Q: A proline ends a strand near the N terminus of this target, a ParA family protein from Pseudomonadota. How does the starting minibinder sit around it?

Target: MADLIVQPTGASLDDLVPAIKVFNALVKEGVPRSKLVFALSRVGTEAEELDARAYISEAGYETLAGCLFEKPAYRKAMNSGLAVTETRYKGLNERADELIQALIDKIGEE

Starting binder: QRFYARPGRRGDILIFIGDPNPMVLIIKLDLSRPVPPETRRAILRGIAEAAPPTEDTARDVLEALRELERAQ

Predicted structure:
């Protein structure tokens, strides 16, 4: 069995409701909740991020720290062969770095 | 980057749901070593490019999990 299952999701309810249903179905099939985490992507604002985290927590799941914002800079970096951590906007890079570090830290937990 | 080393433990860890067209991405990590930069980039790209889930997503994930068990 996988050690960690990550589901990317946008932060709106239109994104979160279907994503939560997927994880609910996995739990029903015997996947432990402790292996299931969300990763926020296409986040518009910090307020939207906080609301999404609260909604996911209320549904009984964990969300990795950090997030990817909905910014053209990510597409521009990827089109140039760069990572989403390599944009010219330091703040975007820091949140993406936080996300990948949170994922690695989560995998390392026992 | 800090990474916990666990002798003998592989990180069969990371199933992106909905990436990119109900594909499930499986990334295998060696937890005894720092995660290579190229692997970090692949993970973040998968998260950035993931598609929304579909009616088949849970089935696709469960199938991927079964495949991982067969590989052990």
């Amino acid at each position: 069995m996988a050690d960690l299952i990550v589901q990317p999701t946008g932060a709106s309810l239109d994104d979160l409701v279907p994503a939560i249903k997927v994880f609910n179905a996995l739990v029903k099939e015997g996947v432990p909740r402790s292996k299931l985490v969300f990763a926020l992507s296409r986040v518009g604002t910090e307020a939207e991020e906080l609301d999404a985290r609260a909604y996911i927590s209320e549904a009984g799941y964990e969300t990795l720290a950090g997030c990817l914002f909905e910014k053209p800079a990510y597409r521009k970096a990827m089109n140039s062969g760069l990572a989403v951590t390599e944009t010219r906007y330091k703040g975007l890079n820091e949140r993406a770095d936080e996300l990948i570090q949170a994922l690695i830290d989560k995998i390392g937990e026992e | 980057q800090r990474f916990y080393a666990r002798p003998g433990r592989r990180g069969d860890i990371l199933i992106f749901i909905g990436d990119p067209n109900p594909m499930v991405l499986i990334i295998k990590l060696d937890l005894s070593r720092p995660v290579p930069p190229e692997t970090r980039r692949a993970i973040l790209r998968g998260i950035a490019e993931a598609a929304p889930p579909t009616e088949d997503t849970a089935r696709d994930v469960l199938e991927a999990l079964r495949e991982l068990e067969r590989a052990q």

A: That proline, target P8, touches binder I47 and A50. The binder's second strand pairs with the backbone of target L4 and V6, its first helix covers target L99, I100 and I104, and its second helix meets target V22 and L26. All structures here are predicted, and the outcomes come from scoring them, not from measurement.

Q: What does R45V do?

A: Binder R45, in the first helix, rests against target M78. The variant scores about the same, so the parent stays. Valine makes no lasting target contact, which suggests the arginine's contact adds little.

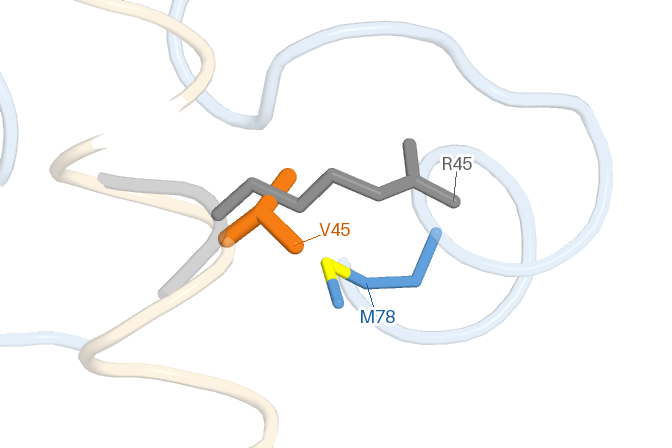
Binder R45V beside target M78, with the old side chain gray, the new one orange and the target blue. Each close-up shows one of several predicted models, with close polar atoms joined by dashes; the text follows the consensus of the predictions, so the two can differ.

Q: And I17V, in the second strand?

A: Binder I17 lies against target Q7 and F23. This variant is predicted to bind far more tightly and becomes the parent. V17 has no steady target contact, but the binder shifts: in its third strand, V24 meets target Q7, while L25 pairs with the backbone of target V6 and touches P8. The gain probably comes from this new strand arrangement, though the contacts don't show why removing a methyl group favors it.

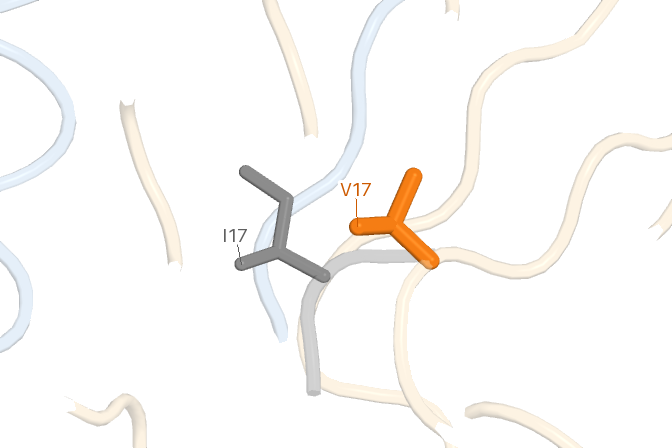
Binder I17V, with the old binder laid onto the new pose.

Q: How does P7S+G18N+R40V+L68I fare?

A: Binder loop residues P7 and G18 have no steady target partners. R40 lies on target I100 and I104 and hydrogen-bonds to Q101, and binder L68 touches target A2. The combination underperforms in silico. V40 keeps only target I100, I68 just grazes target M1, and binder L44 loses target L99, although binder L31 gains I104. Thinner helix packing may be responsible, but no change is isolated.

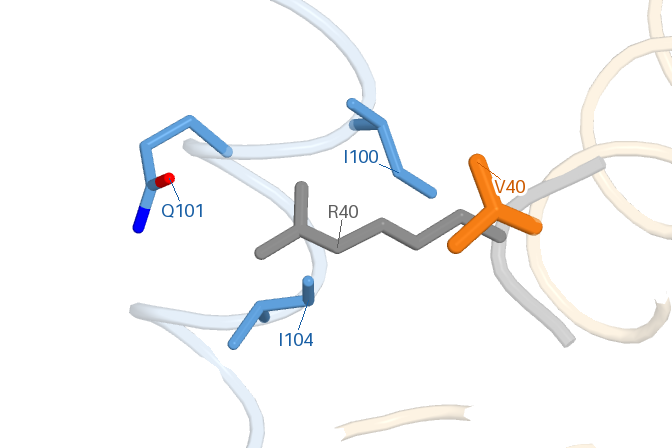
Binder R40V with target I100, Q101 and I104.

Q: What about F16I?

A: Binder F16, in the second strand, makes no consistent target contact. The change is predicted to be severely damaging. I16 reaches target P8 and binder P53 gains target A19, but the pose moves, and binder V24 and L25 lose their hold on target V6, Q7 and P8. The phenylalanine may support the arrangement that presents the third strand.

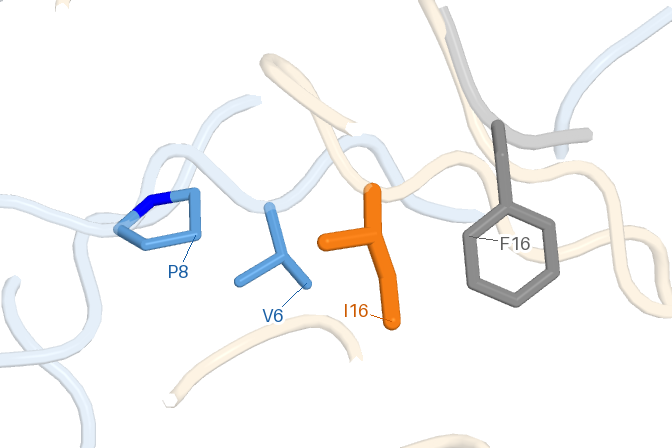
Binder F16I near target V6 and P8, with the old binder laid onto the new pose.

Q: What happens with L25M+I27M+L31Y+R45E?

A: Binder L25 pairs with target V6 and touches P8, while I27 pairs with target D3 and L4 and contacts L103. Binder L31 and R45 touch target I107 and M78 respectively. Predicted binding is far weaker. Y31 reaches target I107 and G108, but both methionines and E45 lack steady contacts, and binder V24 and K28 lose theirs. Disengagement of the third strand is the likeliest cause: even backbone hydrogen bonds depend on side chains that seat the strand.

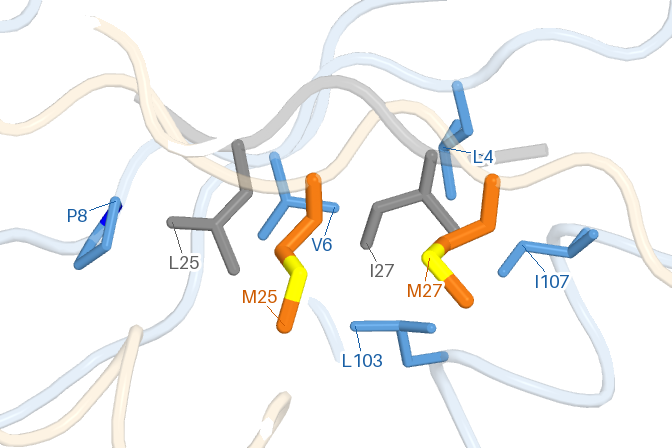
Binder I27M and L25M with target L4, V6, P8, L103 and I107.

Q: Does M23Q make a difference?

A: Binder M23, in the third strand, only brushes target Q7 and P8. The score is essentially unchanged, and the parent stays. Glutamine brushes the same residues, so the position seems too peripheral for polarity to matter much.

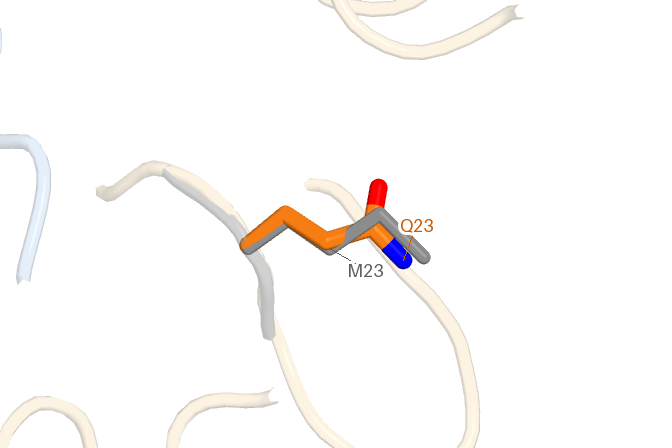
Binder M23Q, with no target residue near enough to draw.

Q: And I26V+L29F+R45H+A58S?

A: Binder I26 skims target A2, L4 and I5, and L29 makes a backbone hydrogen bond to target D3 while touching I107. R45 meets target M78, and A58 skims target V22, A25 and L26. This variant is far inferior by the score. V26 loses contact, F29 keeps I107 without the D3 bond, and S58 sits much as alanine does. H45 adds a hydrogen bond to the backbone of target L82, and binder E49 forms a salt bridge with target R75. Those gains apparently cannot offset loosening around the third strand.

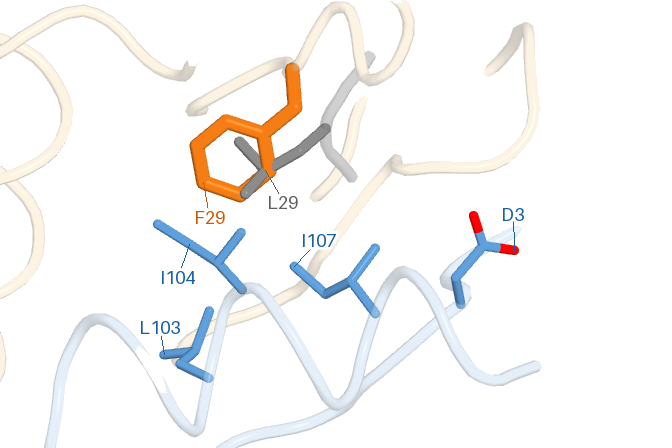
Binder L29F with target D3, L103, I104 and I107.

Q: What of F3H, in the first strand?

A: Binder F3 has no regular target partner. The change is predicted to be tolerated, with no advantage, and is not kept. Histidine also stays off the target, which probably explains the indifference.

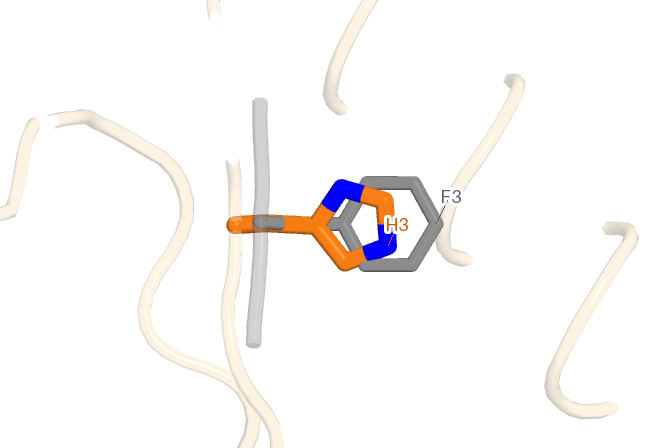
Binder F3H, with no target residue within drawing range.

Q: How does A58S do alone?

A: Binder A58, in the second helix, lightly touches target V22, A25 and L26. The variant scores level with the parent, which stays. Serine settles against V22. This change alone therefore seems unable to explain the loss in the earlier combination.

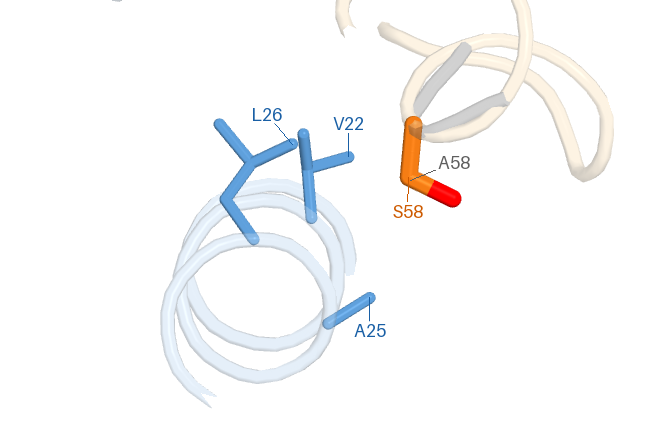
Binder A58S facing target V22, A25 and L26.

Q: What comes of L29W+I43W+P53Y+T57V?

A: Binder L29 contacts target D3 and I107, I43 covers target I100 and L103, P53 meets target P18 and V22, and T57 also meets V22. The set underperforms heavily in silico. W29 switches to the backbone of target A2, W43 spreads onto target I104 and I107, Y53 hydrogen-bonds to target Q7, and V57 keeps V22. However, binder R40 loses its bond to target Q101, and binder I47 loses target L68. The bulky rings may unseat the first helix even while adding contacts.

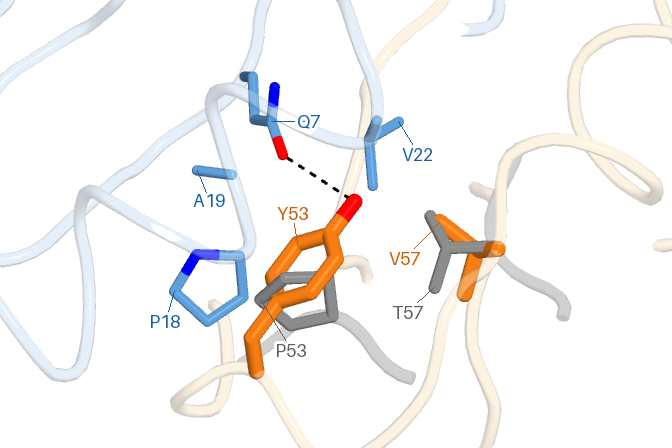
Binder P53Y and T57V with target Q7, P18, A19 and V22.

Q: And A5R+M23V+A48I+A58V?

A: Binder A5 has no steady target contact, M23 grazes target Q7 and P8, A48 touches target M78, and A58 grazes the target helix around V22. This variant outperforms the parent in silico and replaces it. I48 now lies against target L68, and V58 against target V22 and A25, while R5 and V23 add no contacts. Better filling of hydrophobic space by both helices is a plausible reason, though no single change can be credited.

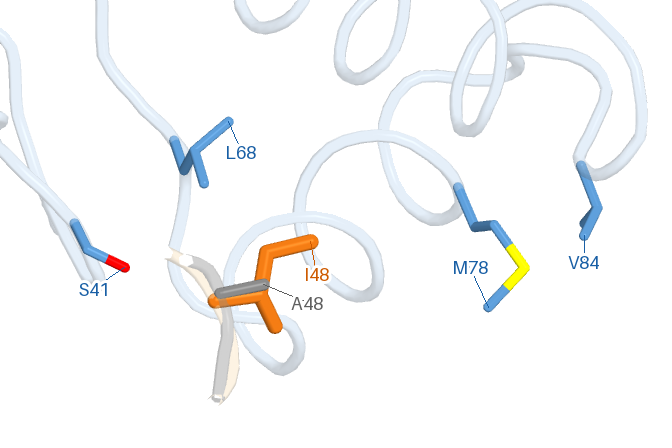
Binder A48I with target S41, L68, M78 and V84.

Q: How about L29M+L44Y+I47R+L65K?

A: Binder L29 contacts target D3 and I107, L44 covers target L99 and I100, and L65 meets target I5. Binder I47 nestles among target P8, A39, L68 and L99. The variant is predicted to bind much more weakly. It cannot be placed reliably on the target, so its contacts are unknown. Putting charges and a larger ring on nonpolar surfaces is a likely cause.

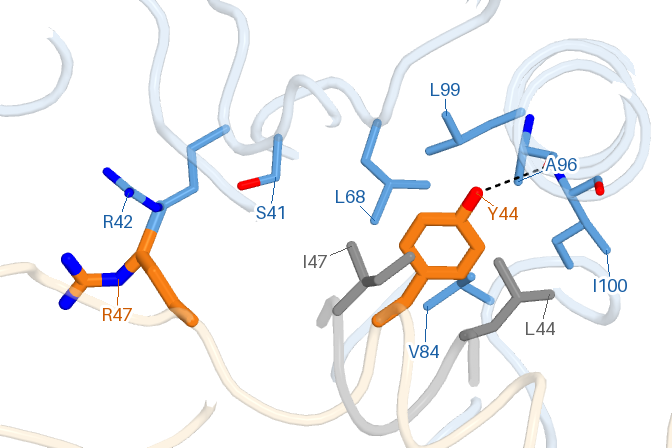
Binder L44Y and I47R with target residues including L68, V84, L99 and I100.

Q: What does R40Q do?

A: Binder R40 spans target I100 and I104 and bonds to Q101. The score hardly moves, and the parent stays. Glutamine keeps both isoleucine contacts without the hydrogen bond, suggesting that neither the bond nor the charge is essential.

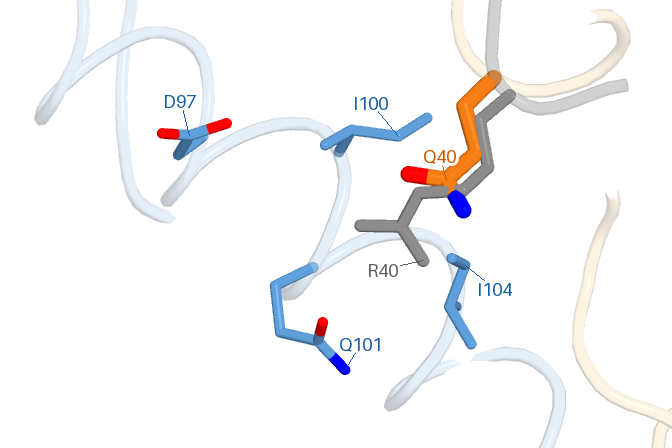
Binder R40Q with target D97, I100, Q101 and I104.

Q: And I27Y?

A: Binder I27 pairs with the backbone of target D3 and L4, with its side chain against L103. By the score, the variant is far inferior. Tyrosine only skims target M1, A2 and D3. The pairing slips by a residue, so binder V24 takes target V6 and binder I26 takes target D3. Together with the variant containing I27M, this suggests that a compact, beta-branched side chain here holds the strand in register.

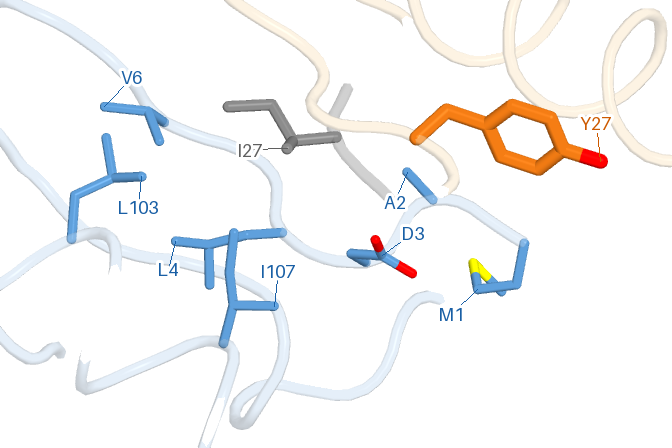
Binder I27Y with target residues including D3, L4, V6 and L103.

Q: How does V24T+L25Y+L62I+E69Q compare?

A: Binder V24 touches target Q7, L25 holds target V6 and P8, L62 meets target L26 and E29, and E69 grazes target M1. The changes are predicted to be tolerated, without benefit, and are not kept. T24 hydrogen-bonds to Q7, Y25 and I62 preserve the old contacts, and Q69 has no steady partner. Intact strand pairing probably explains why tyrosine fits at this position.

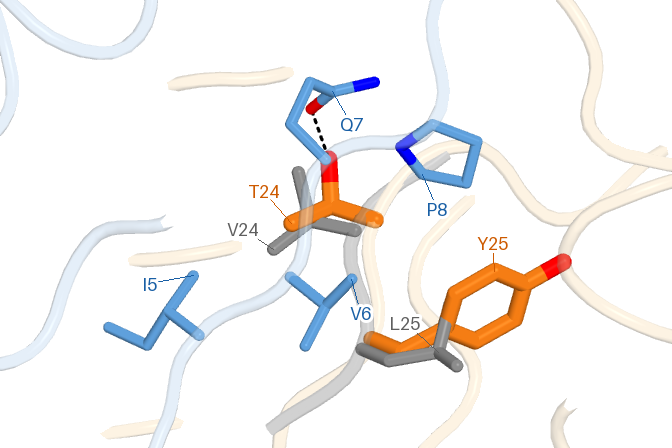
Binder L25Y and V24T along target I5, V6, Q7 and P8.

Q: What about L29K+R40H+I47M+L62R?

A: Binder L29 sits at target D3 and I107, R40 at target I100, Q101 and I104, I47 in the pocket beside target P8, and L62 at target L26 and E29. The combination is predicted to be highly damaging. K29 keeps its contacts, but binder L31 loses target I107, and H40 drops the Q101 bond. M47 loses target L68 while gaining a backbone hydrogen bond to target S41. R62 forms a salt bridge with E29 but leaves L26. The new polar contacts seem a poor exchange for hydrophobic fit.

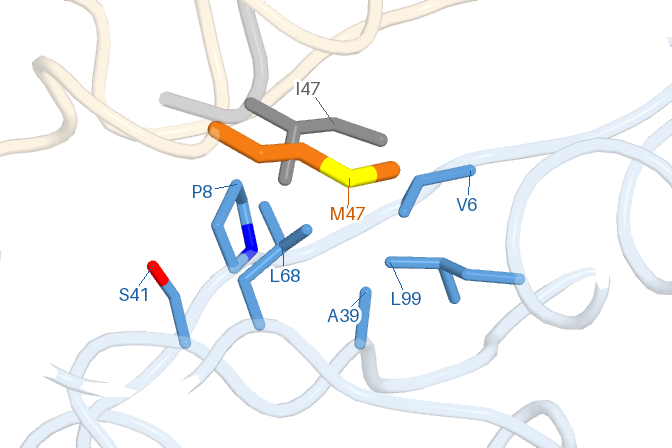
Binder I47M among target V6, P8, A39, S41, L68 and L99.

Q: And V61F, in the second helix?

A: Binder V61 touches target L26. Predicted binding is about equal, so the parent stays. Phenylalanine adds target I5, but binder L65 loses I5 and binder L62 loses L26. The ring appears simply to take over its neighbors' contacts.

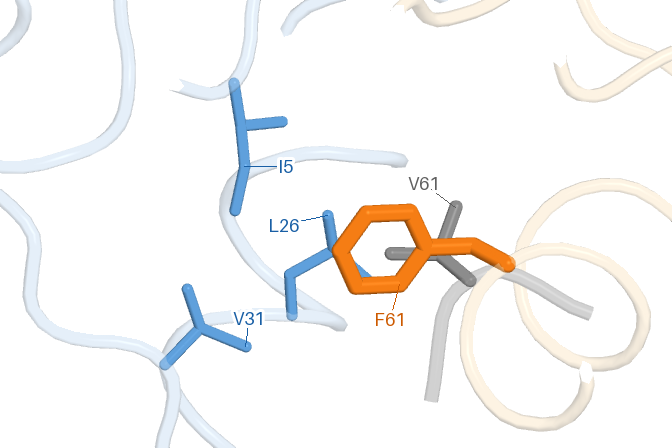
Binder V61F with target I5, L26 and V31.

Q: Which design is best overall?

A: The one carrying A5R+I17V+M23V+A48I+A58V. It is predicted to bind far more tightly than the start, with a confidently modelled interface.

Final binder: QRFYRRPGRRGDILIFVGDPNPVVLIIKLDLSRPVPPETRRAILRGIIEAAPPTEDTVRDVLEALRELERAQ

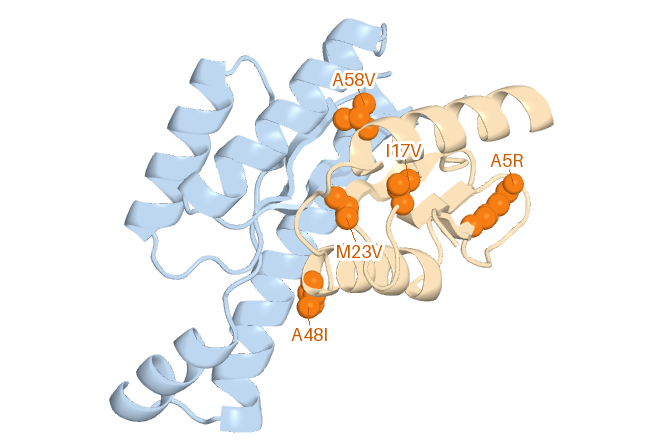
The final complex, with the target pale blue, the binder pale orange and side chains that differ from the start as orange spheres.

Q: What does this target want from a binder?

A: The predictions favor a strand paired with target D3, L4 and V6, flanked by hydrophobic helices. On the binder, that means isoleucine at 27 against target L103, and leucine or possibly tyrosine at 25 over target P8. Binder F16 and V17 appear to support this pose without steady target contacts. Leucine is the safest choice at 29, although its replacements all come with other changes.

In the first helix, the predictions favor aliphatic side chains at binder 43, 44, 47 and 48, covering target L68, L99, I100 and L103, with arginine or glutamine at 40. In the second, they favor nonpolar residues at binder 58, 61, 62 and 65, facing target V22, A25, L26 and I5. Binder 3, 23 and 45 look permissive. The predictions disfavor changes that shift the strand register, combinations that crowd or charge the hydrophobic faces, and new polar bonds gained at the expense of packing.